Student: A lone tryptophan sits among the helix and loop residues of this site, on an AlpA family transcriptional regulator from Rhodobacterales. The binder is an antibody Fv.

The target sequence: MVEKTEKYRTFAEVASRYHTSRSTIYRWLSDPVARFPRPFRIGHRCLWRSADLDAFDEGFHQQSEGSSK

The starting design: VH: EVQLVESGGGLVKPGGSLKLSCAASGFTISEGAMSWVRQTPEKRLEWVAMIRSDGSKKYYPDSVKGRFTISRDNAKNTLYLQMSSLRSEDTAMYYCARQILIGNGAYWGQGTLVTVSA VL: DIQMTQSPASQSASLGESVTITCLASQTVSYYLAWYQQKPGKSPQLLIYAASSLADGVPSRFSGSGSGTKFSFKISSLQAEDFVSYYCQQYFRIPATFGGGTKLEIK

Predicted starting complex, target first:
Amino acid sequence: MVEKTEKYRTFAEVASRYHTSRSTIYRWLSDPVARFPRPFRIGHRCLWRSADLDAFDEGFHQQSEGSSK
Amino acid sequence: EVQLVESGGGLVKPGGSLKLSCAASGFTISEGAMSWVRQTPEKRLEWVAMIRSDGSKKYYPDSVKGRFTISRDNAKNTLYLQMSSLRSEDTAMYYCARQILIGNGAYWGQGTLVTVSA
Amino acid sequence: DIQMTQSPASQSASLGESVTITCLASQTVSYYLAWYQQKPGKSPQLLIYAASSLADGVPSRFSGSGSGTKFSFKISSLQAEDFVSYYCQQYFRIPATFGGGTKLEIK
């Protein structure tokens, strides 16, 4: 059985990834039509799953292997 | 300023090969998915390859699968498209693109022309 | 593959008028539909994403609507620079496919 390791991205990493500002990320999160991935909150930090950001970049169903997870 | 600059296009005979390069500046390609899109002489746009941020997945339509290979060198901030077994229908302007379709996240280069003719 | 049927292929209009361009998907693409503008000699530029959301810096005279299989793109109060080509793209399912394009010509 292959174990999956979740990787998380910080707010700063997400802002860098999309070449944008913190305020723009908040605007995307408040726009339900944009469907920007939701972060998890752990204490005072916002963290995104890398898999959710990859799926958002690709803009589709995960292929058969990815969509069940 | 985000820039994507393609190179490596040219004239090639059917059955031939070319390797396209795309130099990125103003952002780090390792942070997101990258794509190649072509525009035919009839002005049709066709997506031809996508690669995940870490290179772990690559995607191709059936029209080029097995003939084209997308790759990335994140250290050089450069995207590649290796094309082989070229056909006349592969004649097109080839664009390197960052297709993150939110805000202003879609960036396209100026393209490099590939002409496949006998 | 999801096929995108874009209509019309060409459209004539005058300055100040409004035009509507339609894309039909062969299968649902939910709202994962983008619209691009392409000026002669240039690469496509994103105008609309998620069917109806304006990309940053895009004038409000551009709008998009629809979901599922039918999508509309409208330009209100046409300006001289708007007489170029437009494309839709679905990004719901690989391969991400484009409509055939619409060339907008000044009457």
């Amino acid at each position: 059985m292959v174990e999956k390791t979740e990787k998380y991205r910080t707010f700063a990493e997400v802002a860098s990834r999309y070449h944008t500002s913190r305020s723009t990320i908040y605007r995307w999160l408040s726009d339900p039509v944009a469907r920007f991935p939701r972060p998890f909150r752990i204490g005072h930090r916002c963290l995104w799953r890398s898999a959710d950001l990859d799926a958002f970049d690709e803009g589709f169903h995960q292929q058969s292997e990815g969509s069940s997870k | 300023e985000v820039q994507l600059v393609e190179s490596g296009g040219g004239l090639v005979k059917p059955g031939g090969s070319l390797k396209l390069s795309c130099a990125a500046s103003g952002f780090t390609i390792s942070e997101g998915a990258m794509s190649w899109v072509r525009q035919t002489p009839e002005k049709r746009l066709e997506w031809v390859a996508m690669i995940r941020s870490d290179g772990s997945k690559k995607y191709y339509p059936d029209s080029v699968k097995g003939r084209f290979t997308i790759s990335r060198d994140n250290a050089k901030n450069t995207l590649y498209l290796q094309m082989s077994s070229l056909r006349s229908e592969d004649t097109a302007m080839y664009y390197c693109a960052r297709q993150i379709l939110i805000g202003n996240g879609a960036y396209w280069g100026q393209g490099t022309l590939v002409t496949v003719s006998a | 593959d999801i096929q995108m049927t874009q209509s019309p292929a060409s459209q004539s209009a005058s300055l100040g008028e409004s035009v509507t361009i339609t894309c039909l998907a062969s299968q649902t693409v939910s709202y994962y539909l983008a619209w691009y503008q392409q000026k002669p000699g240039k690469s496509p530029q994103l105008l609309i994403y998620a069917a109806s959301s304006l990309a940053d810096g895009v004038p409000s005279r551009f709008s998009g609507s629809g979901s599922g299989t039918k999508f509309s793109f409208k330009i209100s109060s046409l300006q001289a620079e708007d007489f170029v080509s437009y494309y839709c793209q679905q990004y719901f399912r690989i391969p991400a496919t484009f409509g055939g394009g619409t060339k907008l010509e000044i009457k």

How should I read the trials?

Tutor: Every structure and change in binding is computed, not measured. H: and L: mark the binder's heavy and light chains, each numbered sequentially. Target residues, like that tryptophan, W28, have no prefix. Each trial builds on the running best, initially the starting design.

Student: L:S53 only grazes D31. How does L:S53R compare with the running best?

Tutor: It is predicted to bind about as well, and is not kept. The arginine forms a salt bridge with D31 and rests against V33, yet these contacts bring no clear gain.

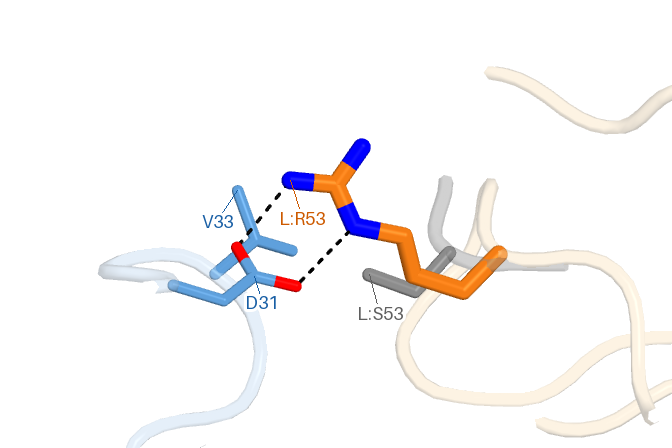
L:S53R beside D31 and V33, with the old side chain gray, the new one orange and target residues blue. In every panel, a dashed line is a polar contact in that particular model; the text goes by what most predictions agree on, which may be fewer bonds.

Student: H:S53 hydrogen-bonds to D54, and L:I94 lies against F60. Does H:S53E/L:I94T affect binding?

Tutor: Yes, it weakens predicted binding, leaving no reliable pose. Glutamate may repel D54, and threonine offers F60 less nonpolar surface, but either could be responsible.

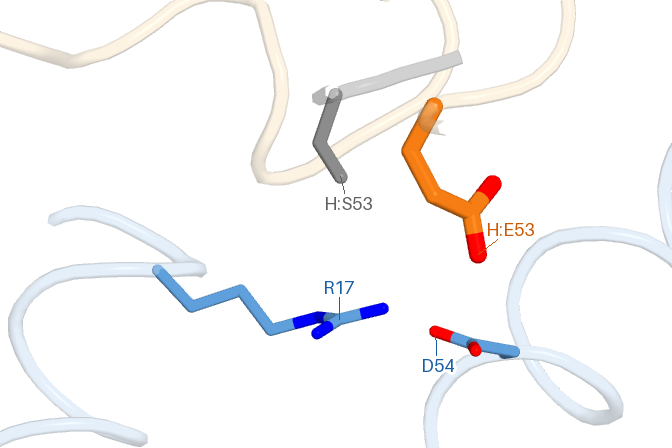
H:S53E with R17 and D54.

Student: H:S53Y/L:Y49F changes that serine and a framework tyrosine that brushes W28. Is this a better or worse binder?

Tutor: Worse, by prediction, and its placement is uncertain. Tyrosine may be too bulky beside D54, though the two replacements are not separated.

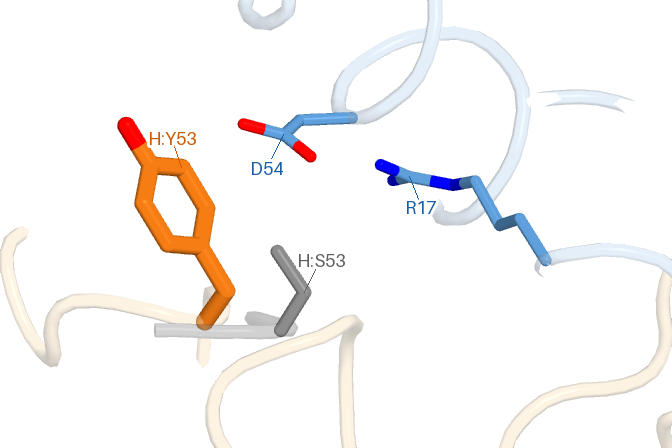
H:S53Y with R17 and D54.

Student: L:Y31 packs against V33 and R35 and hydrogen-bonds to R35. How does L:Y31N bind?

Tutor: Much like the running best in the model, so it is set aside. Asparagine hydrogen-bonds to the V33 backbone, perhaps offsetting the lost ring.

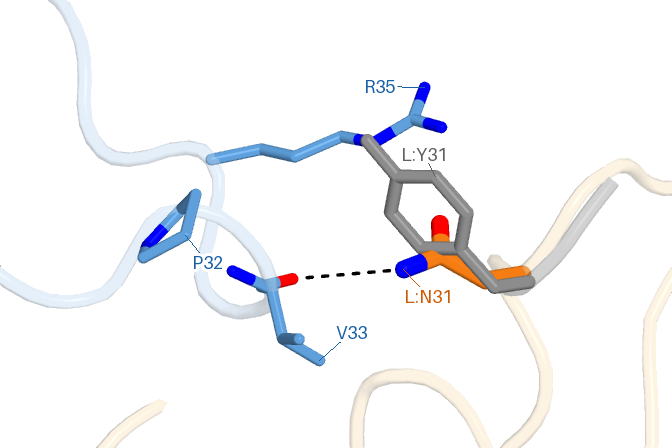
L:Y31N with P32, V33 and R35.

Student: H:A33 skims D57, while H:I102 nestles against W28, F36 and F56. Does H:A33N/H:I102E do anything?

Tutor: Yes, computed binding weakens, and no dependable pose emerges. Putting a charge among three aromatic rings is the likelier cost, although H:A33N may contribute.

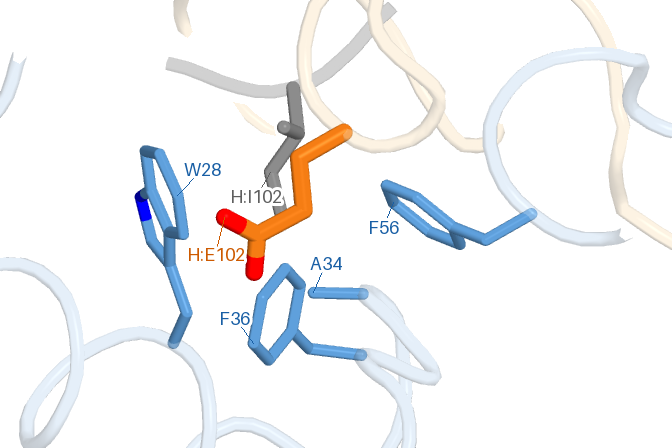
H:I102E laid onto the earlier design's pose, with W28, A34, F36 and F56.

Student: H:I100 contacts Y18 and D57, and L:Y91 lightly touches E58, G59 and F60. Is H:I100L/L:Y91I better or worse?

Tutor: Neither; predicted binding is comparable, and the pair is dropped. Leucine retains only Y18, and L:I91 has no steady contact. The pose shifts: H:L101 meets F56, H:N104 bonds backbone to backbone with Y18, and H:Y107 hydrogen-bonds to H19, while L:Y31 stops packing against R35. Gains and losses may cancel.

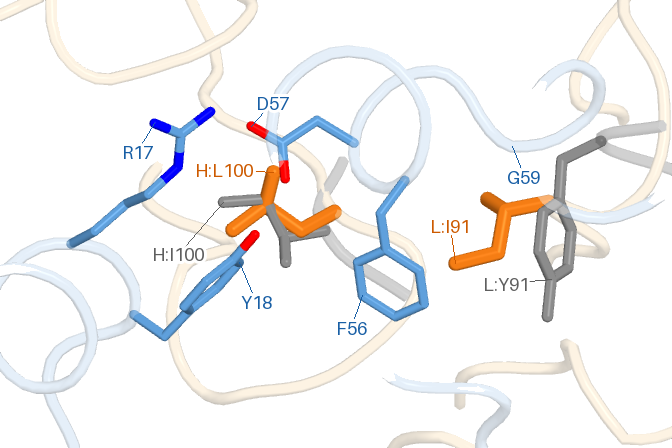
H:I100L/L:Y91I with R17, Y18, F56, D57 and G59.

Student: H:R52 lies against D54 and forms a salt bridge with E58; L:Y31 contacts V33 and R35. How does H:R52L/L:Y31D compare?

Tutor: It is expected to bind more weakly, with no trustworthy pose. Removing a positive charge beside two acidic residues is a plausible cause, though the aspartate may also matter.

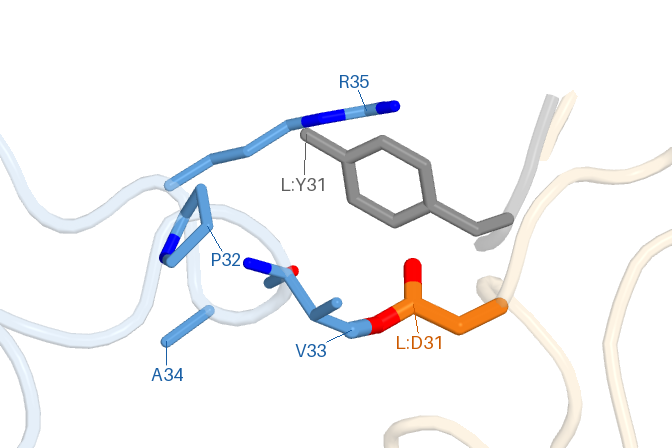
L:Y31D with P32, V33, A34 and R35.

Student: H:Y59 packs against and hydrogen-bonds to E58, and L:R93 grazes G59, F60 and H61. Does H:Y59K/L:R93W change binding?

Tutor: Not really; it is predicted to be neutral and is not kept. Lysine hardly reaches Q62, tryptophan packs against it, and H:Y107 meets H19. The new packing may compensate for the lost E58 contacts.

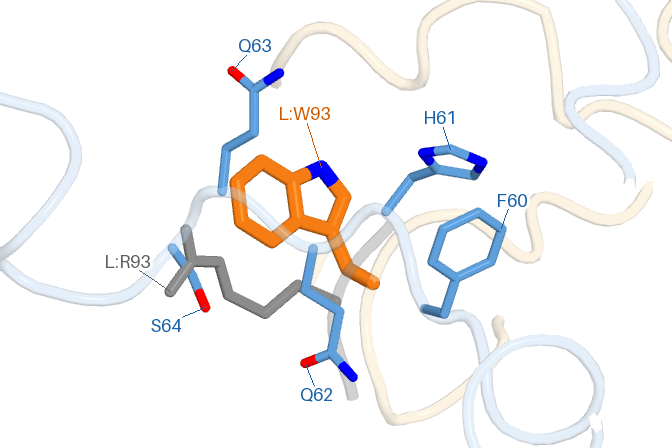
L:R93W with F60, H61, Q62, Q63 and S64.

Student: H:E31 hydrogen-bonds to S16 and holds R17 through packing and a backbone hydrogen bond. L:F92 rests on H61. Is H:E31T/L:F92Q better or worse?

Tutor: Neither in the model, so the running best stands. Threonine preserves both R17 contacts, while glutamine only skims G59 through Q62. The pose shifts, and L:Y31 loses its R35 packing. Neither original side chain seems essential here.

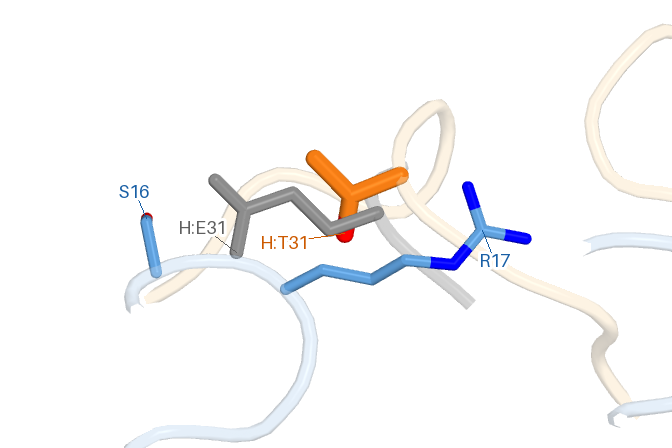
H:E31T with S16 and R17.

Student: H:R98 hydrogen-bonds to the R17 backbone, and H:Q99 brushes D57. How does H:R98K/H:Q99R bind?

Tutor: Far more tightly, by prediction, and it becomes the running best. Lysine keeps the R17 bond and adds packing and a hydrogen bond with H19. Arginine bonds to the backbone of D57 and E58. H:F27 and H:Y107 also close against H19, and L:F92 gains a backbone-to-backbone bond with H61. Long hydrogen-bond donors probably secure both parts of the site, but neither replacement earns the credit alone.

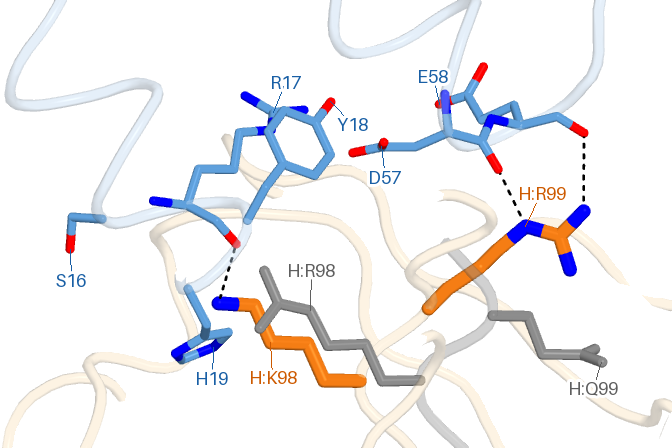
H:R98K/H:Q99R with S16, R17, Y18, H19, D57 and E58.

Student: H:Y59 holds E58, and L:F92 now both packs and bonds with H61. Does H:Y59G/L:F92M have an effect?

Tutor: Yes, predicted binding falls sharply, and the pose is unresolved. Both positions tolerated other replacements earlier, so lost rings alone may not explain it. Glycine might also loosen the binder's backbone.

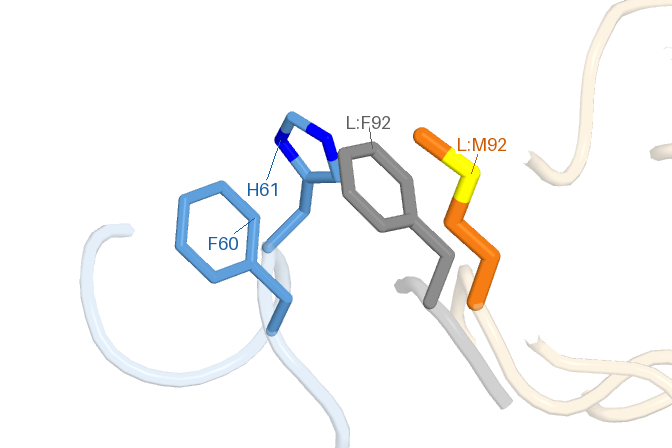
L:F92M with F60 and H61.

Student: H:K98 engages R17 and H19, and L:Y31 lies against R35. Is H:K98R/L:Y31N better or worse?

Tutor: Far worse in the prediction, without a reliable pose. L:Y31N alone was neutral earlier, so suspicion falls on losing lysine's fit against H19, though the background has changed.

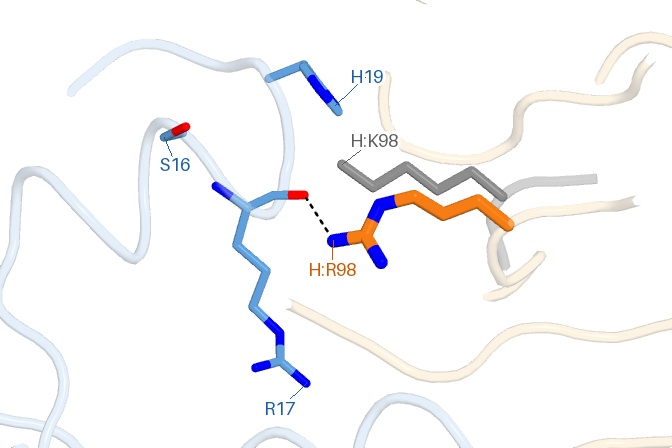
H:K98R with S16, R17 and H19.

Student: L:Y91 only grazes E58, G59 and F60. How does L:Y91R compare?

Tutor: Its computed binding is far weaker. Arginine finds no steady target partner, and although H:L101 gains F56, the backbone bond between L:F92 and H61 disappears. A long, charged side chain may disturb this binder loop.

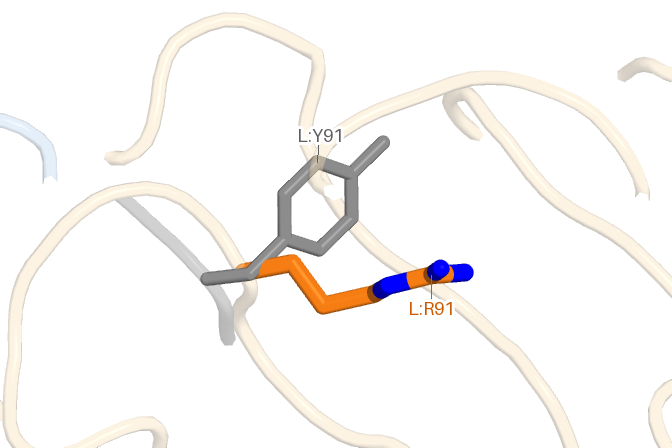
L:Y91R with the old binder laid onto the new pose and no target residue near enough to draw.

Student: L:S53 now brushes D31 and V33. Does L:S53R do anything in this background?

Tutor: Yes, it strengthens predicted binding and is carried forward. Arginine again pairs with the negative D31 and packs against V33. The same contacts were neutral before, so their value may depend on the hold provided by H:K98 and H:R99.

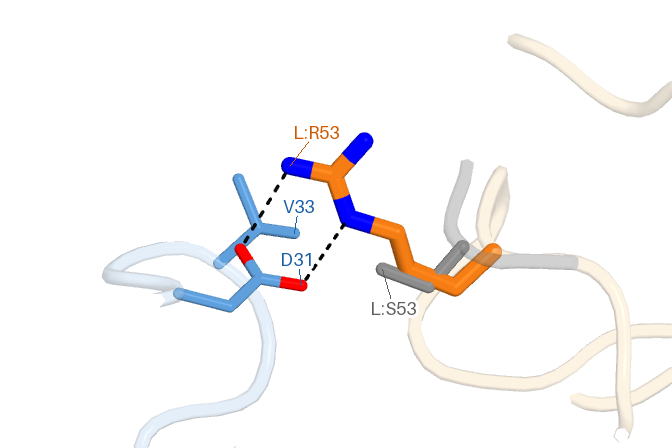
L:S53R with D31 and V33.

Student: H:A106 has no steady target contact, and L:Y91 skims G59 and F60. Is H:A106P/L:Y91H better or worse?

Tutor: Better, as modelled, and both join the running best. Proline makes no steady contact either, and histidine lightly touches G59, F60 and H61. L:Y32 gains packing with H61, while H:E31 loses its S16 bond. The contacts explain little; proline might stiffen its loop, or the smaller ring might fit more easily.

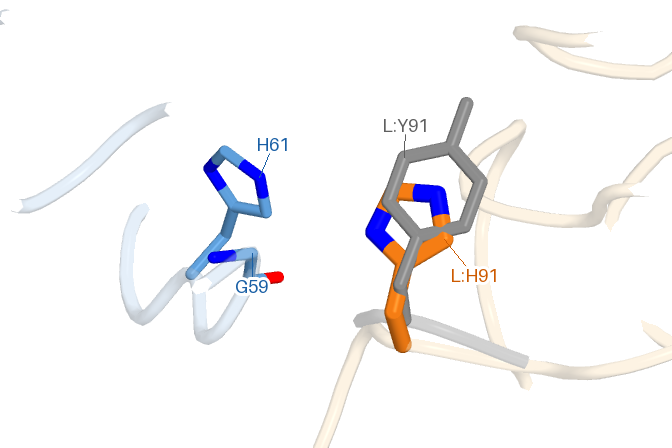
L:Y91H with G59 and H61.

Student: H:A33 grazes D57, and H:L101 brushes F56 through G59. How does H:A33G/H:L101R bind?

Tutor: Far more weakly, by prediction. Glycine scarcely reaches R17, while arginine bonds to the F56 backbone and packs against F56, D57 and G59. However, H:F27 and H:K98 lose their H19 packing, and L:Y31 trades R35 for V33. The local gains may pull the binder out of position elsewhere.

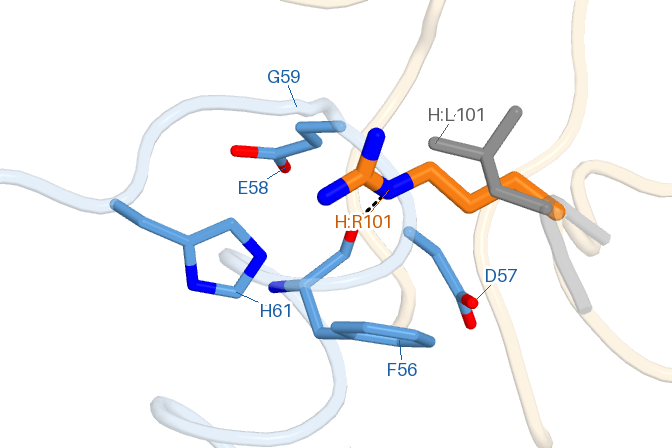
H:L101R with F56, D57, E58, G59 and H61.

Student: H:I29 has no steady target partner, and L:Y31 rests on R35. Does H:I29F/L:Y31N alter binding?

Tutor: Yes, predicted binding strengthens, and both are kept. Asparagine hydrogen-bonds to R35, while phenylalanine makes no steady contact. H:E31 exchanges its backbone bond with R17 for packing and a salt bridge with R9. H:R99 packs against E58, a close approach between H:D54 and the target's like-charged D54 disappears, and H:K98 loses its H19 packing. Phenylalanine may reshape its loop, but its effect is not isolated.

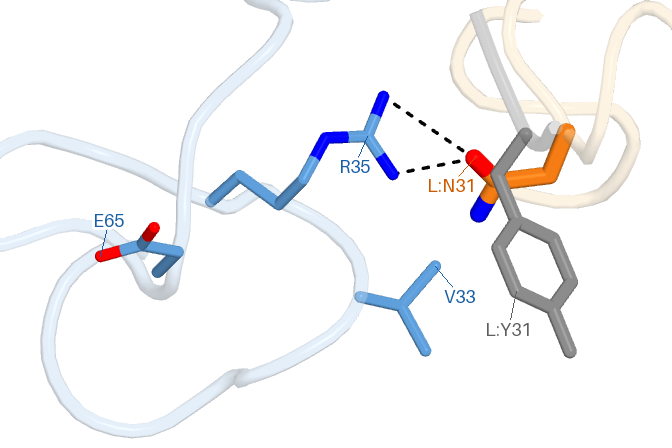
L:Y31N with V33, R35 and E65.

Student: Which design is best overall?

Tutor: The one carrying H:I29F/H:R98K/H:Q99R/H:A106P/L:Y31N/L:S53R/L:Y91H. It is predicted to bind far better than the start, with a confidently modelled interface.

Its sequence: VH: EVQLVESGGGLVKPGGSLKLSCAASGFTFSEGAMSWVRQTPEKRLEWVAMIRSDGSKKYYPDSVKGRFTISRDNAKNTLYLQMSSLRSEDTAMYYCAKRILIGNGPYWGQGTLVTVSA VL: DIQMTQSPASQSASLGESVTITCLASQTVSNYLAWYQQKPGKSPQLLIYAASRLADGVPSRFSGSGSGTKFSFKISSLQAEDFVSYYCQQHFRIPATFGGGTKLEIK

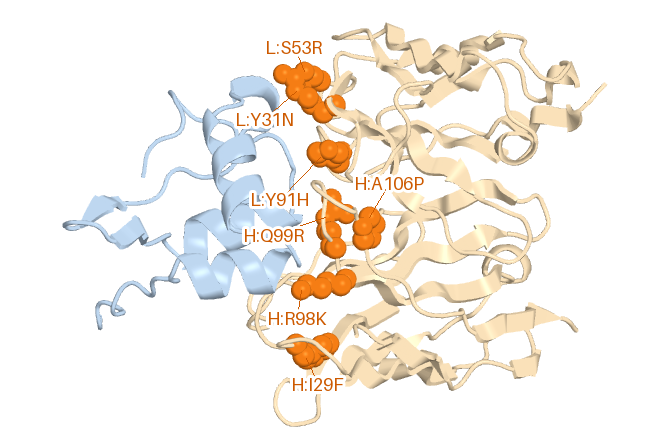
The whole final complex, with the target pale blue, the binder pale orange and side chains that differ from the start as orange spheres.

Student: What does this target want from a binder?

Tutor: The predictions favor positively charged hydrogen-bond donors: H:K98 for H19 and the R17 backbone, and H:R99 for the backbone of D57 and E58. They also favor complementary charges, with H:R52 at E58, L:R53 at D31, H:E31 at R9 and L:D56 at R27.

In the favored design, nonpolar H:I102 covers W28 and F56, L:I94 meets F60, and aromatic side chains flank H19 and H61. Small, polar H:S53 bonds to D54, H:Y59 to E58, and L:H91 to the G59 backbone.

The predictions argue against arginine at L:91. Less certainly, since these came in pairs, they disfavor charge at H:101 or H:102, bulk or acidity at H:53, glycine at H:59, and giving up H:R52 or H:K98. They favor new contacts that fit with the rest of the interface, and the same replacement can be neutral in one background and useful in another.